Client: The target is a YceI-like domain-containing protein from Verrucomicrobiaceae. Its site is mostly loop, with greasy side chains close to charged ones and to backbone groups that need hydrogen-bond partners. How does a small helical binder satisfy both kinds of chemistry?

The target sequence: MKLSFAFLTTVAVIVGLQQPTHAQSITQWNGSASITFAGTSTLHDWSGSVKAQPFITSVGMSDAAKPSSIKARVEVKAAEMDTKESKRDENMRKALRASDHPLVVGDIDTQFSHLTPGIGATPQVLPFNLVIMGKSQSSVATISNWKQKGDSASFEMDFDVSMKTYSIRVPSVMLVIRVGDVVKVHAKVTLEKVNA

The starting minibinder: GETLAEIIAALKRFLARRLREARRSGSEDPLSEDDEENRRYFRRLYRRLARALGPEYSQDEIDELVKEIVRDAFQEVR

A model of the two together, with the target as the first chain:
């Protein structure tokens, strides 16, 4: 009765040959970010800039070869923050306790759809964790100006940082001269796909 | 035009007035965060001071001068 079993085996094999087309793959992108930050004070507004350390962005790809997830760890050296005023830079490093906490860190691990103009009307909003002085807080950035051309992509991020939330101390002078609590951050991010 | 001494005197008069008014009203904040007119005026005096000092003075240097003027004004009102 080998012929009857061969038919059942062949049918079962044909029916069972529907395998996944592939496992989800990861593509890697070299990342860079130019960051500006701005705040207020009693006397005037202030601003500064810093470049992030080079970073790797991991992009998970779906079965349809579409980006589905994004993961990155972005590091900024507090000592490299530059407000173009040497005393202000020194005071900022002291306030951030840069010798004990040399890095400000952004951790992204979320859906890739947060970066591109959404399907539907949802705003482009990227959840991430921001670590300052060793304290991790959940944050949300507004994403804008997503552009992709081949193996290159760019976008911008905007988010606010409350210094009080991170216990950043900024001395006042006689309760007259104060620094505003909220720092507005803008980042220009560039990604370049890593090719083998 | 307006001299550096005139601007510093205007700053000291403004600060002394704000300190006396804060004491009479029991306020702990001479430049209340809700009083935009006083904050805007203080910033105008800062800009006038910066213009009078000229481009050779950095913002750090101007800020330190203003901080000293604030400290002096507090001592004179005591």
């Amino acid at each position: 009765m080998k012929l009857s079993f061969a038919f059942l085996t062949t049918v079962a094999v044909i029916v069972g040959l529907q395998q996944p087309t592939h496992a989800q793959s990861i593509t890697q992108w070299n990342g860079s970010a130019s960051i500006t930050f701005a705040g207020t004070s009693t006397l005037h507004d202030w601003s500064g800039s810093v470049k992030a350390q080079p970073f790797i962005t991991s992009v998970g790809m779906s079965d349809a070869a579409k980006p589905s997830s994004i993961k990155a760890r972005v590091e900024v050296k507090a000592a490299e923050m530059d407000t173009k005023e040497s005393k202000r830079d020194e005071n900022m490093r002291k306030a951030l306790r840069a010798s004990d906490h040399p890095l400000v860190v952004g951790d992204i691990d979320t859906q890739f759809s947060h970066l591109t103009p959404g399907i539907g009307a949802t705003p482009q909003v990227l959840p991430f964790n921001l670590v300052i002085m060793g304290k991790s807080q959940s944050s949300v950035a507004t994403i804008s100006n997503w552009k992709q051309k081949g193996d290159s992509a760019s976008f911008e991020m905007d988010f606010d940082v409350s210094m009080k939330t991170y216990s950043i101390r900024v001395p006042s002078v006689m309760l007259v001269i104060r620094v505003g609590d909220v720092v507005k951050v803008h980042a220009k991010v560039t990604l370049e796909k890593v090719n083998a | 035009g307006e001299t550096l001494a005139e601007i510093i005197a205007a700053l000291k008069r403004f600060l002394a007035r704000r300190l006396r008014e804060a004491r009479r009203s029991g306020s702990e904040d001479p430049l209340s965060e809700d009083d935009e007119e006083n904050r805007r005026y203080f910033r105008r005096l800062y800009r006038r001071l910066a213009r009078a000092l000229g481009p050779e003075y950095s913002q750090d240097e101007i800020d330190e001068l203003v901080k000293e003027i604030v400290r002096d004004a507090f001592q004179e009102v005591r």

Consultant: Nothing here comes from an assay: the structures and all effects on binding are a model's predictions. The binder's second helix meets the target loop from S41 to H44. Its third helix spans the target's polar E85 to R88 stretch and a hydrophobic loop, V173 to I177.

Client: What happens with D60E and F74H together in the binder?

Consultant: The variant ranks lower. D60 hydrogen-bonds to the backbone of target S86, K87 and R88, while E60 keeps only the K87 backbone bond and adds one to S86. H74 still meets target M174 but loses V176, and binder Q59 loses its bonds to target E85 and R88. Either substitution could be responsible.

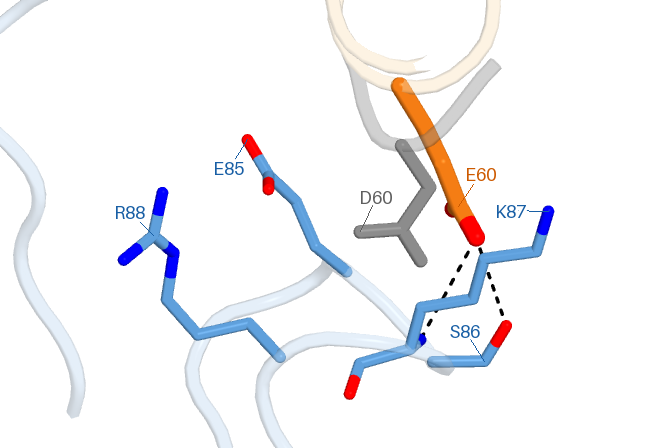
D60E beside target E85, S86, K87 and R88, with the old side chain gray, the new one orange and target residues blue. Dashes in these pictures mark polar contacts in a single prediction; some don't hold up in repeat predictions, and the text doesn't count them.

Client: And E33K, in a binder loop?

Consultant: It ranks about level with the parent sequence, the best design so far, and is not kept. Neither side chain makes steady contact with the target, which probably explains why reversing the charge matters so little.

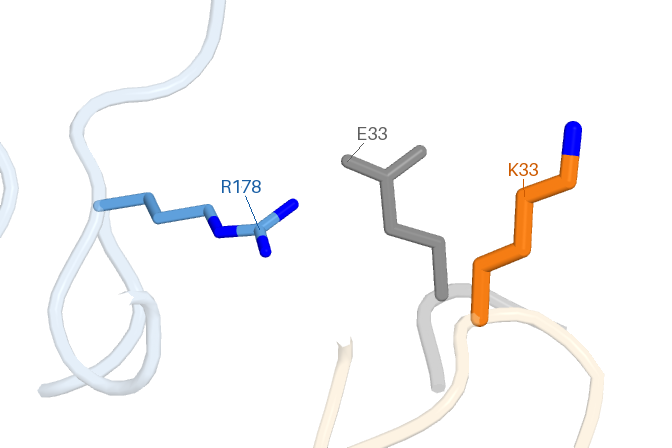
E33K, shown with target R178.

Client: What about Q59D with E76D?

Consultant: That is a large predicted loss. D59 turns the hydrogen bond to target R88 into a salt bridge, but puts negative charge near target E85, and binder D60 loses its bond to the R88 backbone. Position 76 has no steady contact either way. I suspect crowding of acidic groups, though the substitutions are not separated.

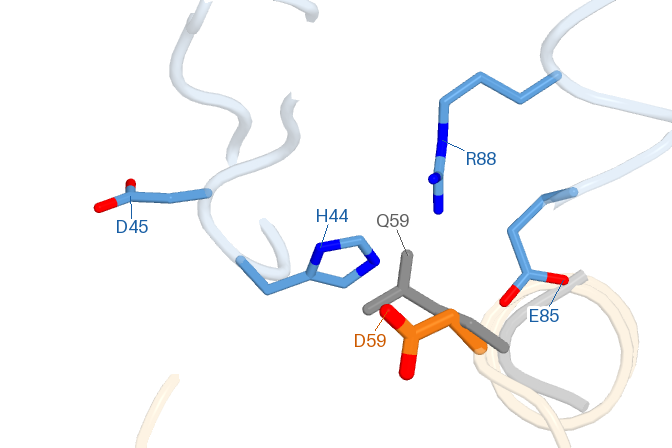
Q59D among target H44, D45, E85 and R88.

Client: How does D63L fare?

Consultant: It ranks far lower. D63, on the third helix, lies against target L43 and H44 and hydrogen-bonds to the histidine. With leucine, the binder can no longer be placed reliably. Leucine is similar in size but cannot make that bond, which may be the problem.

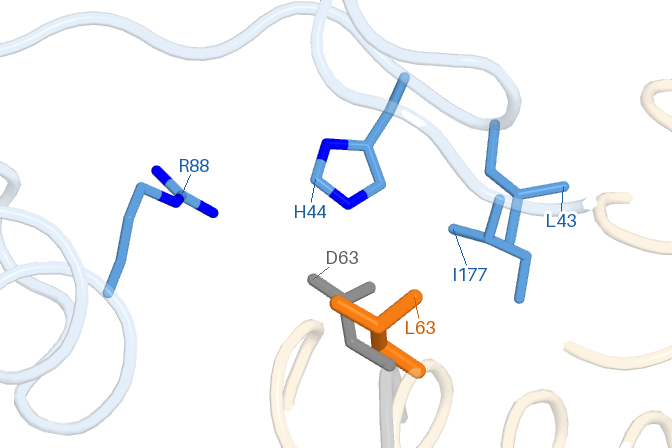
D63L with target L43, H44, R88 and I177.

Client: And Y46L, on the second helix?

Consultant: This is expected to hurt badly. Y46 rests against target L43 and H44, and the variant has no dependable binding arrangement. Presumably leucine cannot replace the broad, flat surface of the ring.

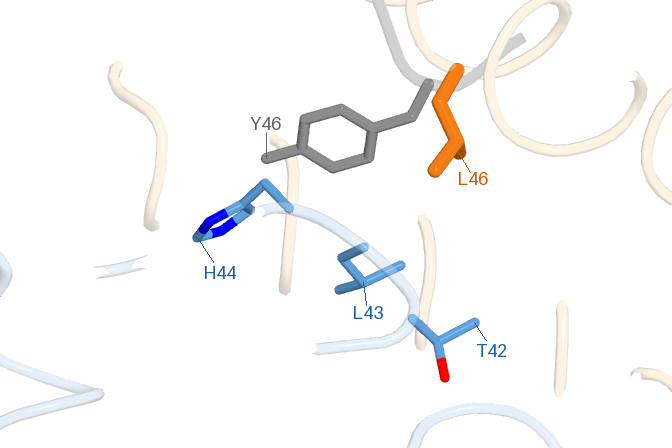
Y46L next to target T42, L43 and H44.

Client: Suppose D60L comes with D63E.

Consultant: The pair ranks much worse, and the binder's position becomes uncertain. Leucine cannot accept the target backbone hydrogen bonds that D60 does, and glutamate extends the acid facing target H44 by a carbon. Both are plausible causes.

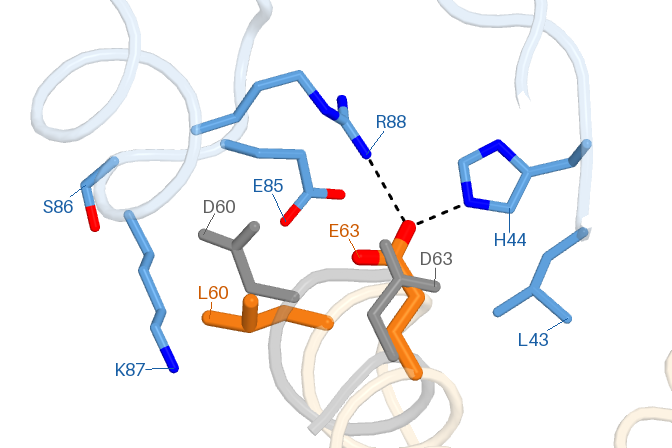
D60L and D63E with target L43, H44 and E85 to R88.

Client: What does K67Y do?

Consultant: The ranking is essentially unchanged, so the parent sequence stays. Tyrosine touches target V173 and I177 just as lysine does, and binder Q59 gains a hydrogen bond to target H44. The positive charge appears dispensable beside these hydrophobic residues.

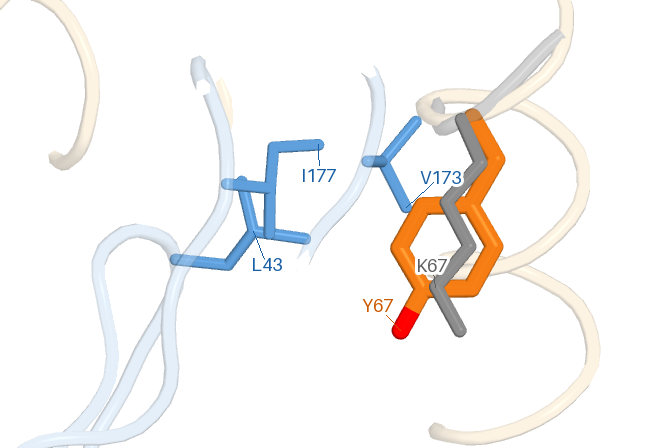
K67Y near target L43, V173 and I177.

Client: And F42L together with K67A?

Consultant: That is a predicted gain, and both substitutions enter the parent sequence. F42 touches target T42, L43 and V176, whereas L42 keeps only L43. A67 keeps target V173 and gives up I177. Shrinking contacts do not explain an improvement. Smaller side chains may let the helices settle more comfortably, but neither substitution can take the credit alone.

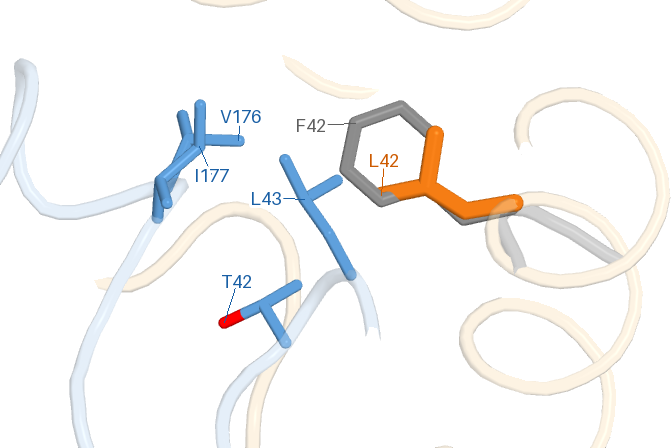
F42L with target T42, L43, V176 and I177.

Client: From that parent sequence, what about P30A and V66I?

Consultant: They rank lower. The binder's loop residue P30 touches target V176, and alanine loses that contact. I66 meets target L43 as valine does, but binder L42 no longer reaches it. The cost could come from losing the rigid proline or from the bulkier isoleucine displacing a neighbor.

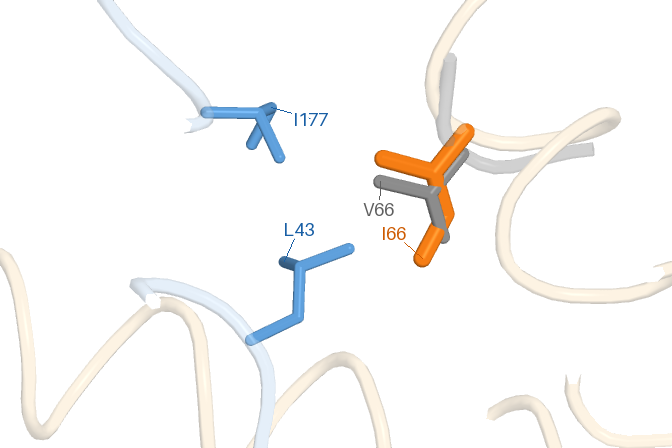
V66I beside target L43 and I177.

Client: How about R43A with Y46S?

Consultant: The predicted loss is large, with no trustworthy placement of the binder. Binder R43 hydrogen-bonds to the backbone of target S41 and T42, lies along L43 and H44, and forms a salt bridge with D45. Alanine can replace little of that, and serine removes the ring at 46, so this target loop is likely stripped of two partners at once.

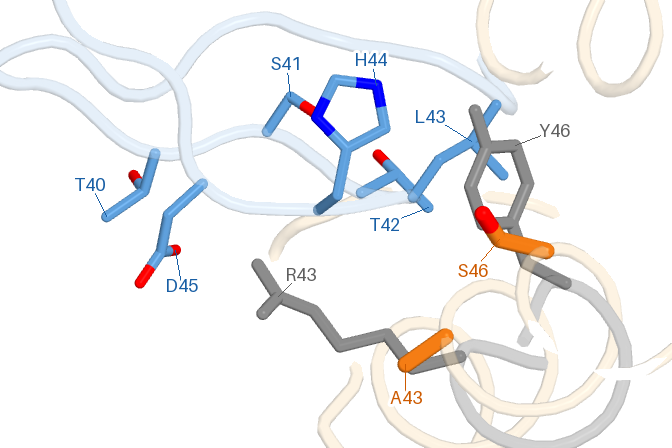
R43A and Y46S, laid onto the earlier design's pose, with target T40 to D45.

Client: And D63Q with F74L?

Consultant: This variant ranks far worse, and how it would sit is unclear. Glutamine can hydrogen-bond, but is longer than the aspartate facing target H44 and is uncharged. Leucine replaces the ring touching target M174. The effects are entangled, although every variant so far that replaces D63 lacks a reliable arrangement.

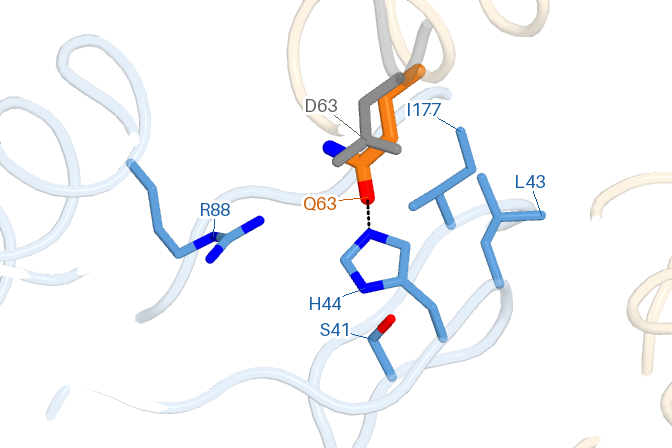
D63Q with target S41, L43, H44, R88 and I177.

Client: What does D60E do alone?

Consultant: It is expected to hurt. E60 still bonds to the backbone of target S86 and K87, but the main chains of binder residues 59 and 60 both lose their hydrogen bonds to target E85. Since the charge is the same, length is the likely issue: the extra carbon may hold the helix away.

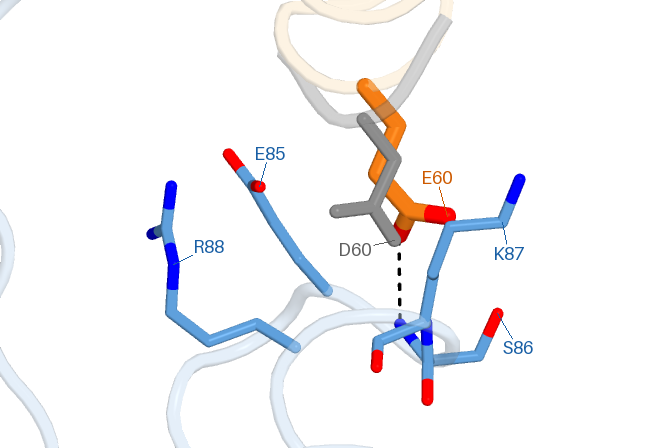
D60E against target E85, S86, K87 and R88.

Client: And its neighbor, Q59H?

Consultant: That ranks much lower. Q59 touches target H44 and E85, bonds to E85 through its main chain, and also bonds to R88. Histidine retains only the H44 contact. A stiff ring apparently cannot reproduce the fit of the flexible, neutral amide.

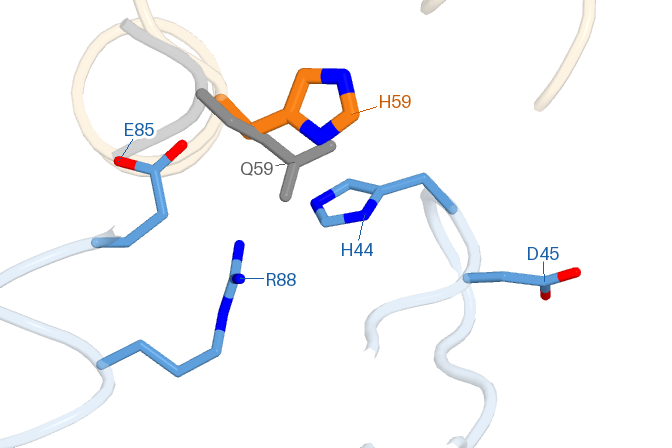
Q59H among target H44, D45, E85 and R88.

Client: What about R43Y with F74I?

Consultant: They bring a large predicted loss. Y43 still lies along the target loop and bonds to the S41 backbone, but the T42 backbone bond goes, and the D45 salt bridge becomes a hydrogen bond. I74 keeps target M174, while binder V70 loses target V173 and M174. Both regions change, so the blame cannot be assigned.

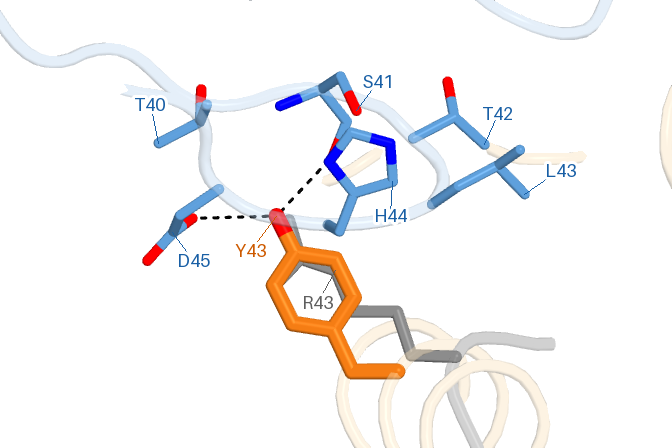
R43Y along target T40 to D45.

Client: How does A67R compare with the parent sequence?

Consultant: It ranks worse. Both side chains touch target V173, so the contacts offer no explanation. A long, charged side chain may suit this hydrophobic spot less well than alanine, which would also fit the earlier result with lysine replaced by alanine.

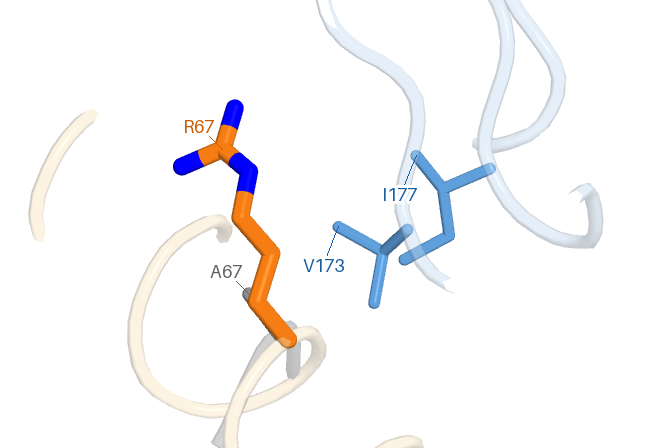
A67R near target V173 and I177.

Client: And F74A by itself?

Consultant: There is no real change in rank, and F74 stays. The ring rests on target M174, whereas alanine only grazes it, so that contact seems to contribute little. This points suspicion at the partner substitutions in the earlier pairs involving 74, without clearing histidine, leucine or isoleucine.

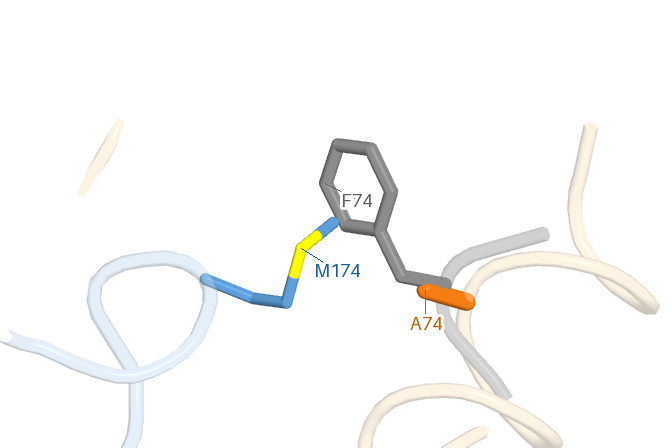
F74A beside target M174.

Client: What about L19F, on the first helix?

Consultant: It ranks higher and becomes the parent sequence. L19 scarcely reaches target V176, while phenylalanine lies against both V176 and M174. The larger ring probably closes a gap and buries more of the hydrophobic loop.

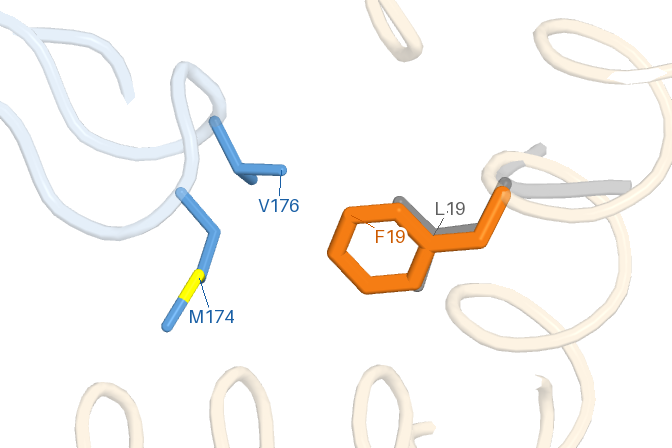
L19F with target M174 and V176.

Client: Which design comes out best overall?

Consultant: The one carrying L19F, F42L and K67A. It ranks above the starting design, and its interface is predicted with confidence.

Its sequence: GETLAEIIAALKRFLARRFREARRSGSEDPLSEDDEENRRYLRRLYRRLARALGPEYSQDEIDELVAEIVRDAFQEVR

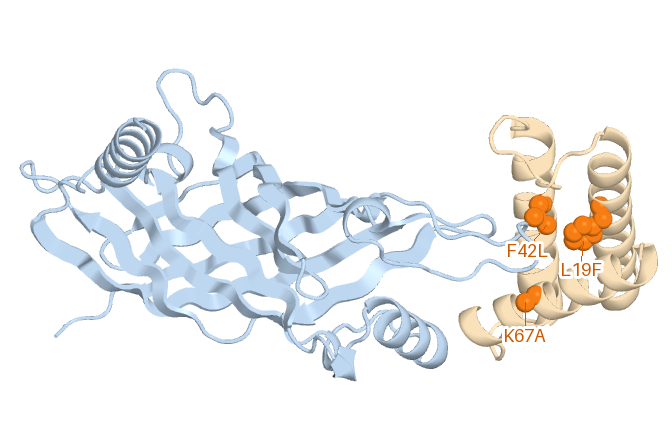
The whole final complex, with the target pale blue, the binder pale orange and side chains that differ from the start as orange spheres.

Client: So what does this target want from a binder?

Consultant: The predictions favor a closely fitted polar core. That means a short acid at binder position 60 for the target backbone from S86 to R88, another at 63 for target H44, and a neutral glutamine at 59 between target H44, E85 and R88. Along the target loop from S41 to D45, they favor an aromatic ring at 46 and arginine at 43, though the arginine is only ever replaced alongside another substitution.

On the hydrophobic side, they favor phenylalanine at 19 for target M174 and V176, and leucine at 42 paired with alanine at 67. Binder P30, V66 and V70 supply further nonpolar contact, while position 33 tolerates lysine and 74 tolerates alanine. The predictions argue against lengthening the core aspartates or making them greasy, replacing Q59 with an acid or histidine, shrinking Y46, and putting arginine at 67.